Researcher: The target is a peptidase inhibitor I78 family protein from Pseudomonadota, possibly just one domain of it: MTRLPIAGTFLLVALSLGACQTGTEQAEAGDPAGACRPESAQALAGRDKVSDDEAKALTGATLVRQLKPGDAATADYRRERVTIETDPTTGKIVRASCG

The starting binder is an antibody Fv: VH: QVQLVQSGAEVKKPGSSVKVSCKASGGTSRYHFISWVRQAPGQGLEWMGWIFRVYGTTNYAQKFQGRVIITADESSNTAYMELNSLKSEDTAVYYCAKIQITVDEETGIIHLIALSIWGQGTMVTVSS VL: DIVLTQTPLSLPVSLGDQASISCRSSQSLLDSDGYQQLHWYLQKPGQSPKLLIYKVSNRASGVPDRFSGSGSGTDFTLKISRVEAEDLGVYFCSQRRHIFQITFGAGTKLELK

The two are predicted to dock like this:
Amino acid sequence: MTRLPIAGTFLLVALSLGACQTGTEQAEAGDPAGACRPESAQALAGRDKVSDDEAKALTGATLVRQLKPGDAATADYRRERVTIETDPTTGKIVRASCG
Amino acid sequence: QVQLVQSGAEVKKPGSSVKVSCKASGGTSRYHFISWVRQAPGQGLEWMGWIFRVYGTTNYAQKFQGRVIITADESSNTAYMELNSLKSEDTAVYYCAKIQITVDEETGIIHLIALSIWGQGTMVTVSS
Amino acid sequence: DIVLTQTPLSLPVSLGDQASISCRSSQSLLDSDGYQQLHWYLQKPGQSPKLLIYKVSNRASGVPDRFSGSGSGTDFTLKISRVEAEDLGVYFCSQRRHIFQITFGAGTKLELK
């Protein structure tokens, strides 16, 4: 397979053009109903810690991950989850995001 | 084989804003995570944030909270990074990069890994 | 924030030499799944960084097998078994322990003696 000439190009491009490698990131889940709403999740920052049920109600998430700063959590993303990081000394949400 | 092409160099005055574009092509996945990283002259790399292009989900580095806005236009396969209230220390090359992912086929869980493909960079110079 | 300390900051070599670059993390990079998100990038002069090694020891597509990564916990190493001219540039380690944070080491410049 051939090289891809691209204007202004400095991408490392495999030899194949549209060959067998295009499906490598094909797997995904489409989940419209249980999806966490990004703006609602971000709005949690600065508030007092919320319960899992409250987090679900506010964001639309069906799964909640509660963390402290520095917790060893996986770098994974779930469309149905809200991840909330709360400072245990202040009880305030430091940041929150869908995923 | 995603390719990322960024907008051209910009010269800006302090207090203004800049919006850098990053157009993706060649990918077939609906779920693109794009990260933004900058590099001041002679310095190292500094992560600014990422976006999940399809749903608009963003995460920002704490240093840039309130000043950076990362957006995407799905129809044009383009992500944007806007940095407001520019200062001279914001002079840097700004890169977009695709986040390498794997997807668990049973659960749909997406794992975010490394920055696998980088754009060519956009020099932003902030000077009086 | 997790701080990554690279040593040395400059590594002069002759072509054909072995090279070894250290990256030390201020905290363990082991996540709850047992993986360590420690990555290596090469930036050649005037170019964008390019992914070299991900998750400690996995070579990115097109990276020659003379590059290898190893390490665990807080201590990580990139090795080049035989340096070639195309390997010269600045090497950065990077971590992504969870979705809220990516940090980079300061870089190690691999240059000719």

Where does it sit?

Modeller: Mainly along the target loop from G70 to R79, and against strand residues T83, E85 and R95 to C98. Heavy-chain loops surround target Y77 and pair with the backbone there, while light-chain loops cover target A72 to A75 and the strands. Numbering is sequential along each chain, not a standard antibody scheme. All structures and binding effects here are computed, with no experimental measurement behind them.

Researcher: Call the best design so far the parent. What does heavy-chain H111->Y do to it?

Modeller: Predicted binding is about the same. This CDR-H3 position rests against target D76 with either ring. Heavy-chain T58 gains a backbone hydrogen bond to target S97 and light-chain R97 meets target G70, but neither brings a clear benefit, so the parent stays.

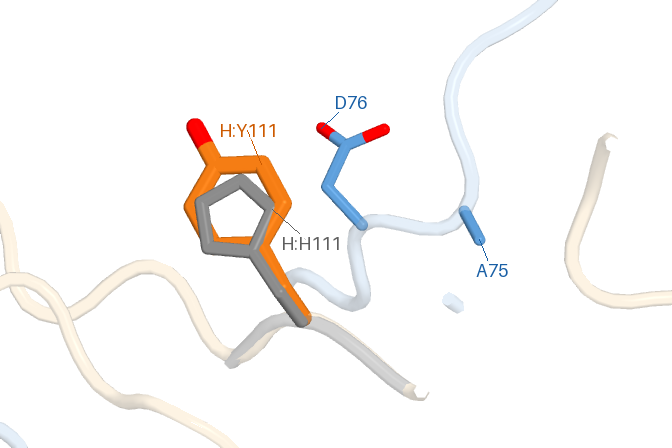
Heavy-chain H111->Y near target A75 and D76, with the old binder laid onto the new pose, the old side chain gray, the new one orange and target residues blue. Dashes in these pictures mark polar contacts in a single prediction; the discussion ignores those that don't recur across predictions.

Researcher: What about light-chain F100->I, in CDR-L3?

Modeller: It is predicted to weaken binding, and is dropped. The phenylalanine lies across target T83, E85, R95, A96 and S97. A flat ring probably covers that strand surface better than a smaller, branched side chain, but the mutant's placement is too uncertain to say which contacts survive.

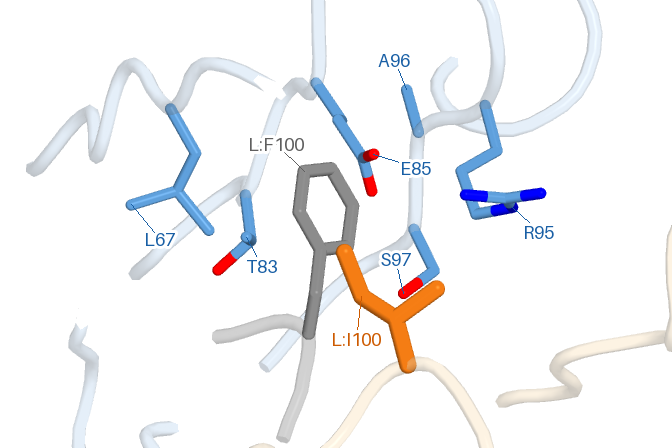
Light-chain F100->I with target L67, T83, E85 and R95 to S97.

Researcher: And heavy-chain T57->S, in CDR-H2?

Modeller: Predicted binding hardly changes, and the parent stands. Threonine touches target P38, Y77 and C98 and hydrogen-bonds to Y77. Serine, a methyl group smaller, still touches P38 and Y77 but bonds to the C98 backbone instead. As the pose shifts, heavy-chain Q62 reaches target V94, while light-chain R97 loses its bond to target G70 and light-chain F100 leaves target S97.

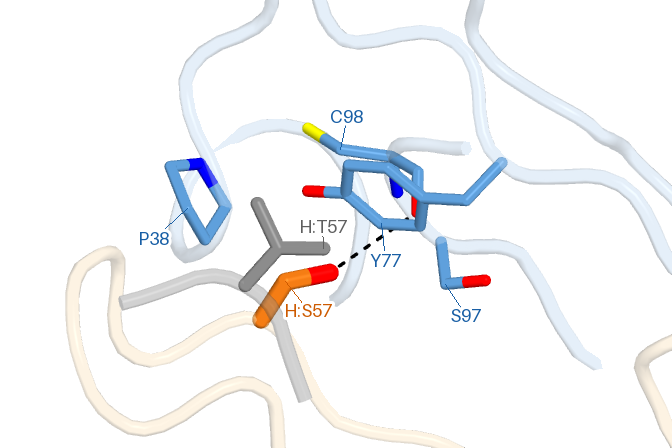
Heavy-chain T57->S with target P38, Y77, S97 and C98.

Researcher: How does light-chain H98->Y fare?

Modeller: It is expected to neither help nor hurt. Both rings sit against target A73 from CDR-L3, so the larger one finds no new partner, and neighbouring light-chain R97 loses touch with target A72. Histidine stays.

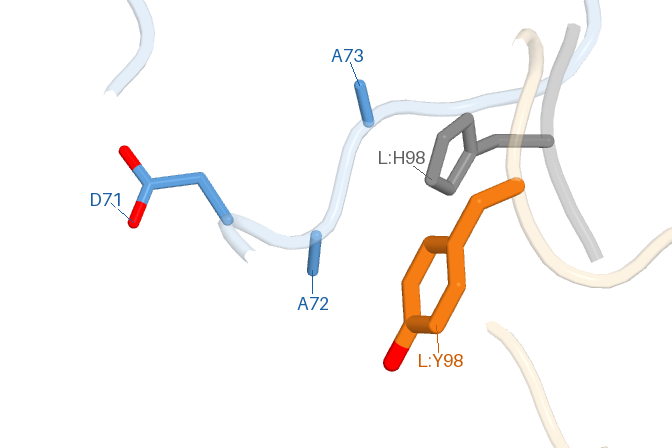
Light-chain H98->Y near target D71, A72 and A73, with the old binder laid onto the new pose.

Researcher: What happens with light-chain D31->E, in CDR-L1?

Modeller: Predicted binding is similar, so it is not kept. Aspartate lies against target T74. Glutamate carries the same charge on a longer arm and, in a shifted pose, only grazes target A73 and T74.

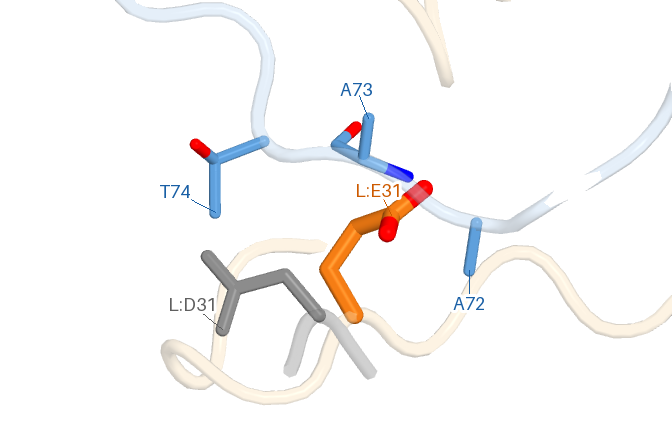
Light-chain D31->E with target A72, A73 and T74.

Researcher: And heavy-chain S29->N, in CDR-H1?

Modeller: Again predicted binding is essentially level. Neither small polar residue makes a lasting contact with the target. Light-chain F100 slips off target S97 without apparent cost, and the parent is retained.

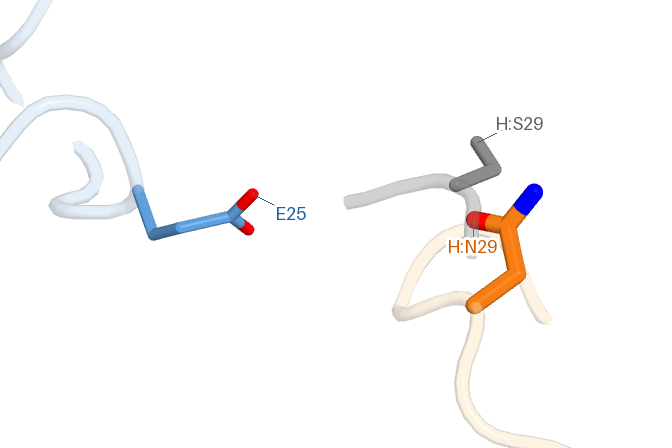
Heavy-chain S29->N with target E25.

Researcher: What does heavy-chain F33->H do in that same loop?

Modeller: It is expected to hurt, and phenylalanine stays. F33 packs against target Y77, and a smaller, more polar histidine may be a poorer partner for that aromatic ring. This is an inference from the parent, since the mutant has no reliably modelled pose.

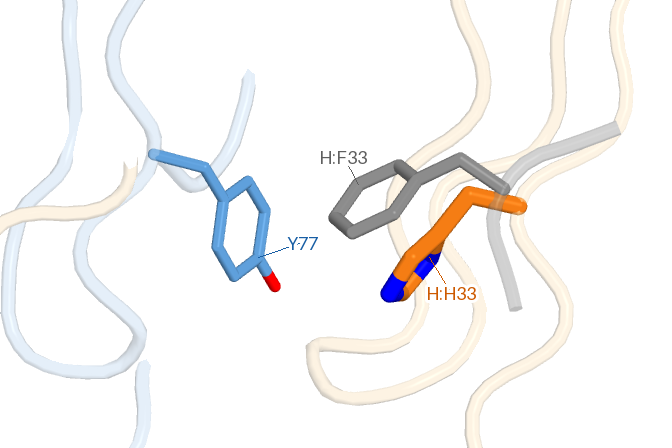
Heavy-chain F33->H near target Y77, with the mutant laid onto the parent's pose.

Researcher: How about heavy-chain K98->N + V103->T, both in CDR-H3?

Modeller: Together they leave predicted binding about where it is. One removes a positive charge and the other adds a hydroxyl, but neither position steadily touches the target before or after. Heavy-chain T57 stops packing against target Y77. The pair is not carried forward.

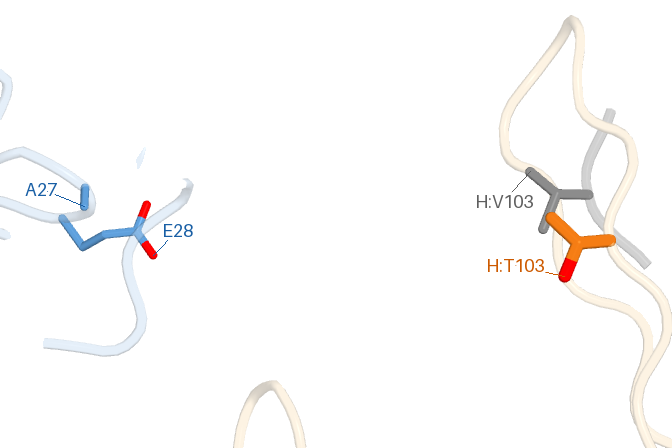
Heavy-chain V103->T, one of the paired mutations, with target A27 and E28.

Researcher: And heavy-chain K98->R alone?

Modeller: No real change in binding is predicted. Arginine keeps the charge and, like lysine and asparagine, finds no stable target partner, while light-chain R97 lets go of target A72. The parent is unchanged.

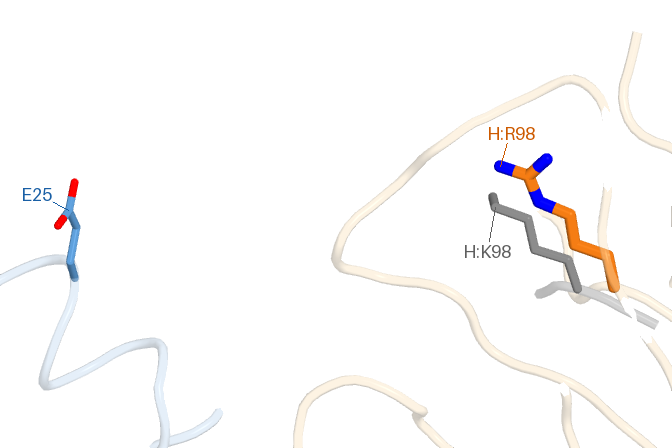
Heavy-chain K98->R with target E25.

Researcher: What about light-chain R96->H, in CDR-L3?

Modeller: It is predicted to strengthen binding, and this mutant becomes the parent. Both residues touch target A75, so the direct contact does not explain it. Replacing a long, charged side chain with a compact ring may let the loops settle differently. The pose does move: heavy-chain L112 meets target D76 and light-chain I99 meets target T83, while heavy-chain T57 leaves target P38. The shift also puts light-chain D33 close to target D76, both negatively charged.

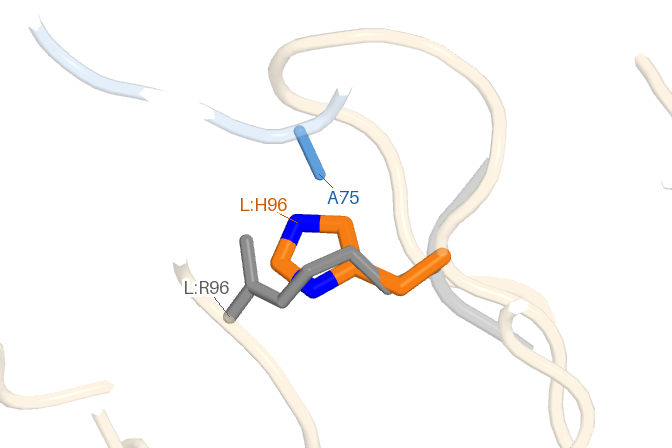
Light-chain R96->H with target A75.

Researcher: What does heavy-chain H111->Y do on this new parent?

Modeller: Here predicted binding is weaker, so histidine stays. It now only brushes target A75 and D76, whereas tyrosine presses against D76. Heavy-chain T57 regains target P38 and light-chain H98 reaches target L67. However, heavy-chain L112 loses target D76, heavy-chain T58 loses its backbone hydrogen bond to target Q42, and heavy-chain N59 loses its bond to target S97. The same mutation is neutral on the starting design, which suggests that room for the bigger ring depends on the pose.

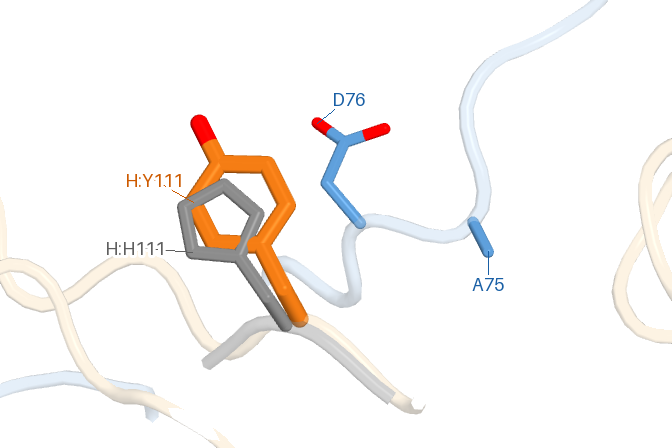
Heavy-chain H111->Y near target A75 and D76, with the old binder laid onto the new pose.

Researcher: And heavy-chain T57->S + I109->T?

Modeller: The pair is expected to help, and both mutations enter the parent. Serine keeps threonine's hydrogen bond and packing with target Y77, and heavy-chain W50 now joins in against that ring. In CDR-H3, T109 touches target D76 and R78 just as isoleucine does, and a small polar residue plausibly suits those charged neighbours better. T57->S alone is neutral on the starting design, but neither mutation is isolated on this parent, so the credit belongs to the pair.

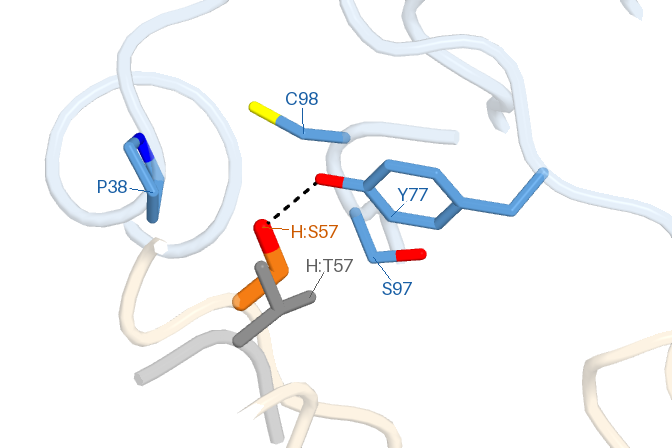
Heavy-chain T57->S, one of the paired mutations, with target P38, Y77, S97 and C98.

Researcher: How does heavy-chain I110->M, in CDR-H3, compare?

Modeller: Predicted binding is much the same, and isoleucine remains. Both hydrophobic residues lie against target Y77 and share a backbone-to-backbone hydrogen bond with it, which needs no particular side chain. The pose shifts, trading heavy-chain T58's backbone bond to target Q42 for one from heavy-chain Y60 to target R95, and light-chain H98 picks up target A72.

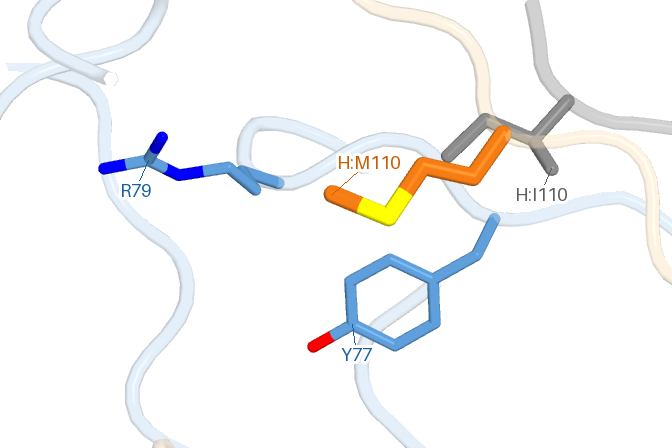
Heavy-chain I110->M with target Y77 and R79.

Researcher: What about heavy-chain V54->P, in CDR-H2?

Modeller: Its predicted effect on binding is negligible. Proline restricts the backbone, but neither it nor valine holds a contact with the target. The parent keeps valine.

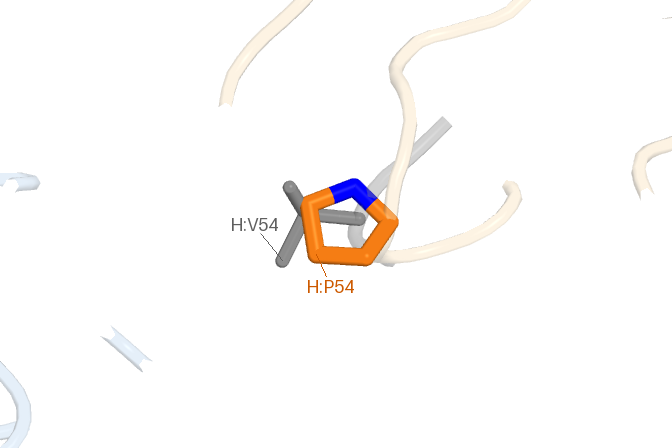
Heavy-chain V54->P, with the old binder laid onto the new pose and no target residue close enough to draw.

Researcher: And light-chain D33->N, in CDR-L1?

Modeller: Predicted binding is stronger, making this the parent. Aspartate rests on target T74 with its negative charge near target D76. Asparagine is similar in size but neutral, and only skims both. In the shifted pose, heavy-chain L112 leaves target D76 and light-chain H98 moves from target A73 to A72. With so little new contact, relief of charge repulsion is the likely explanation.

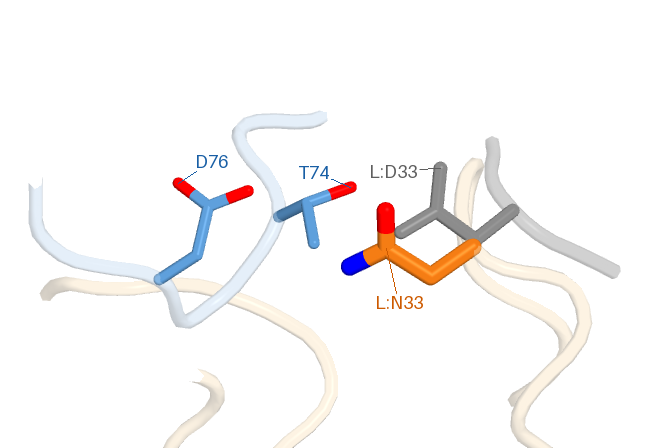
Light-chain D33->N near target T74 and D76, with the old binder laid onto the new pose.

Researcher: What happens with light-chain I99->F, in CDR-L3?

Modeller: It is predicted to strengthen binding and is carried forward. Isoleucine touches target A75 and makes a backbone-to-backbone hydrogen bond with target A73. Phenylalanine keeps both and also packs against target R65, A73, D76, T83, S97 and G99. The ring appears to fill a space between the target's loop and strands that isoleucine cannot span. The pose adjusts too, adding backbone bonds from light-chain R97 to target A75 and from heavy-chain T58 to target S97, though light-chain H98 leaves target A72.

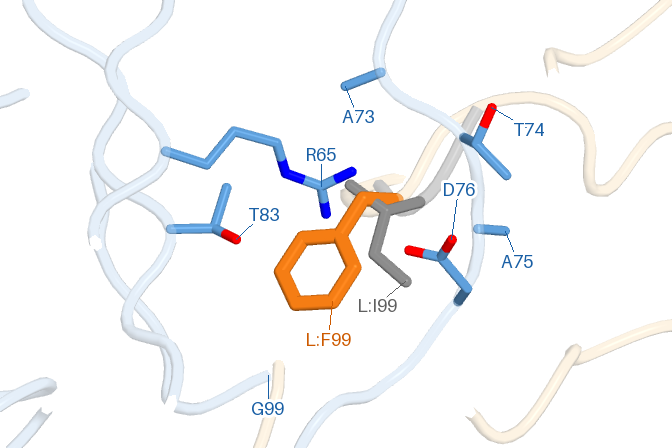
Light-chain I99->F with target R65, A73 to D76, T83 and G99.

Researcher: And heavy-chain F52->W, in CDR-H2?

Modeller: It is expected to hurt, so phenylalanine stays. Tryptophan keeps the contact with target Y77 and extends to target R79. Heavy-chain S57 gains target P38, and new hydrogen bonds join heavy-chain Y60 to target R95 and light-chain N33 to target D76. But light-chain S32 loses its hydrogen bonds to target T74, and heavy-chain L112 stops packing on target A75. The bulkier ring may loosen the fit along that loop, costing more than it adds.

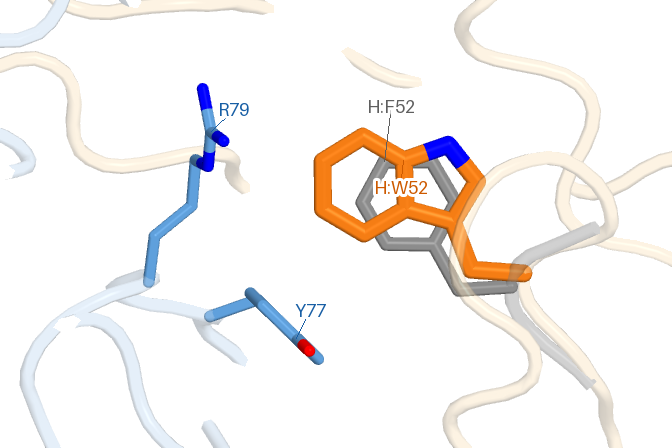
Heavy-chain F52->W near target Y77 and R79, with the old binder laid onto the new pose.

Researcher: What does heavy-chain G56->N do, also in CDR-H2?

Modeller: Predicted binding stays about level. Glycine and asparagine both only graze target P38, and although neighbouring heavy-chain S57 settles against it, the parent is not displaced.

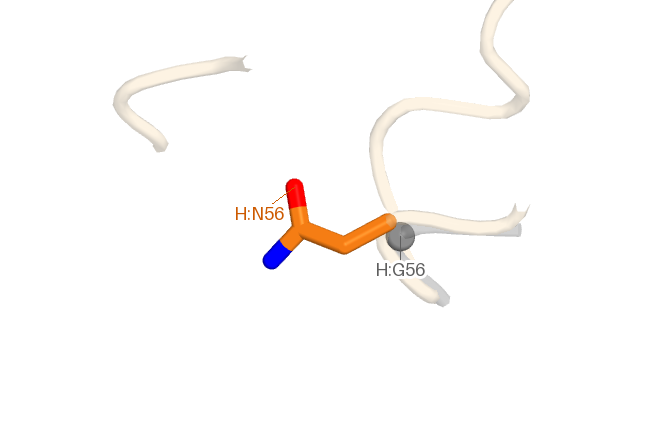
Heavy-chain G56->N, with no target residue close enough to draw.

Researcher: Which design comes out best overall?

Modeller: The one with heavy-chain T57->S + I109->T and light-chain D33->N + R96->H + I99->F. Its interface is modelled with confidence, and its predicted binding is far stronger than the starting design's.

Its sequence is: VH: QVQLVQSGAEVKKPGSSVKVSCKASGGTSRYHFISWVRQAPGQGLEWMGWIFRVYGSTNYAQKFQGRVIITADESSNTAYMELNSLKSEDTAVYYCAKIQITVDEETGTIHLIALSIWGQGTMVTVSS VL: DIVLTQTPLSLPVSLGDQASISCRSSQSLLDSNGYQQLHWYLQKPGQSPKLLIYKVSNRASGVPDRFSGSGSGTDFTLKISRVEAEDLGVYFCSQHRHFFQITFGAGTKLELK

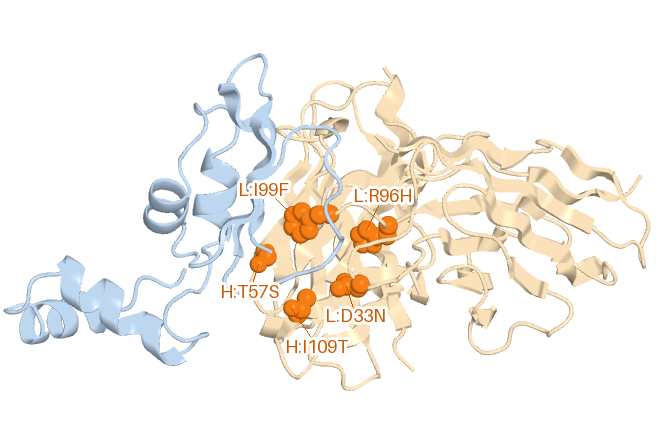
The whole final complex, with the target pale blue, the binder pale orange and side chains that differ from the start as orange spheres.

Researcher: So what does this target want from a binder?

Modeller: The predictions favor aromatic packing in two places. Light-chain F99 spans the target's loop and strands, and light-chain F100 beside it covers target L67, T83, E85, R95 and A96. Isoleucine does less well at either position. On the heavy chain, F33, W50 and F52 gather around target Y77, with a hydrophobic residue at 110 and a small hydroxyl-bearing one at 57.

Hydrogen bonds hold the target loop in place: backbone pairing from heavy-chain I110 and L112 and light-chain R97 and F99, plus bonds from light-chain S32 to target T74. Near target D76 the predictions favor neutral polar residues, namely light-chain N33 and, in combination with heavy-chain S57, heavy-chain T109. They also prefer histidine to arginine at light-chain 96.

They argue against a negative charge beside target D76, histidine at heavy-chain 33, tryptophan at heavy-chain 52 and, once light-chain H96 is present, tyrosine at heavy-chain 111. Changes at positions that scarcely reach the target make little predicted difference, and a larger side chain seems worthwhile only where it fills space without disturbing the hold on the target loop.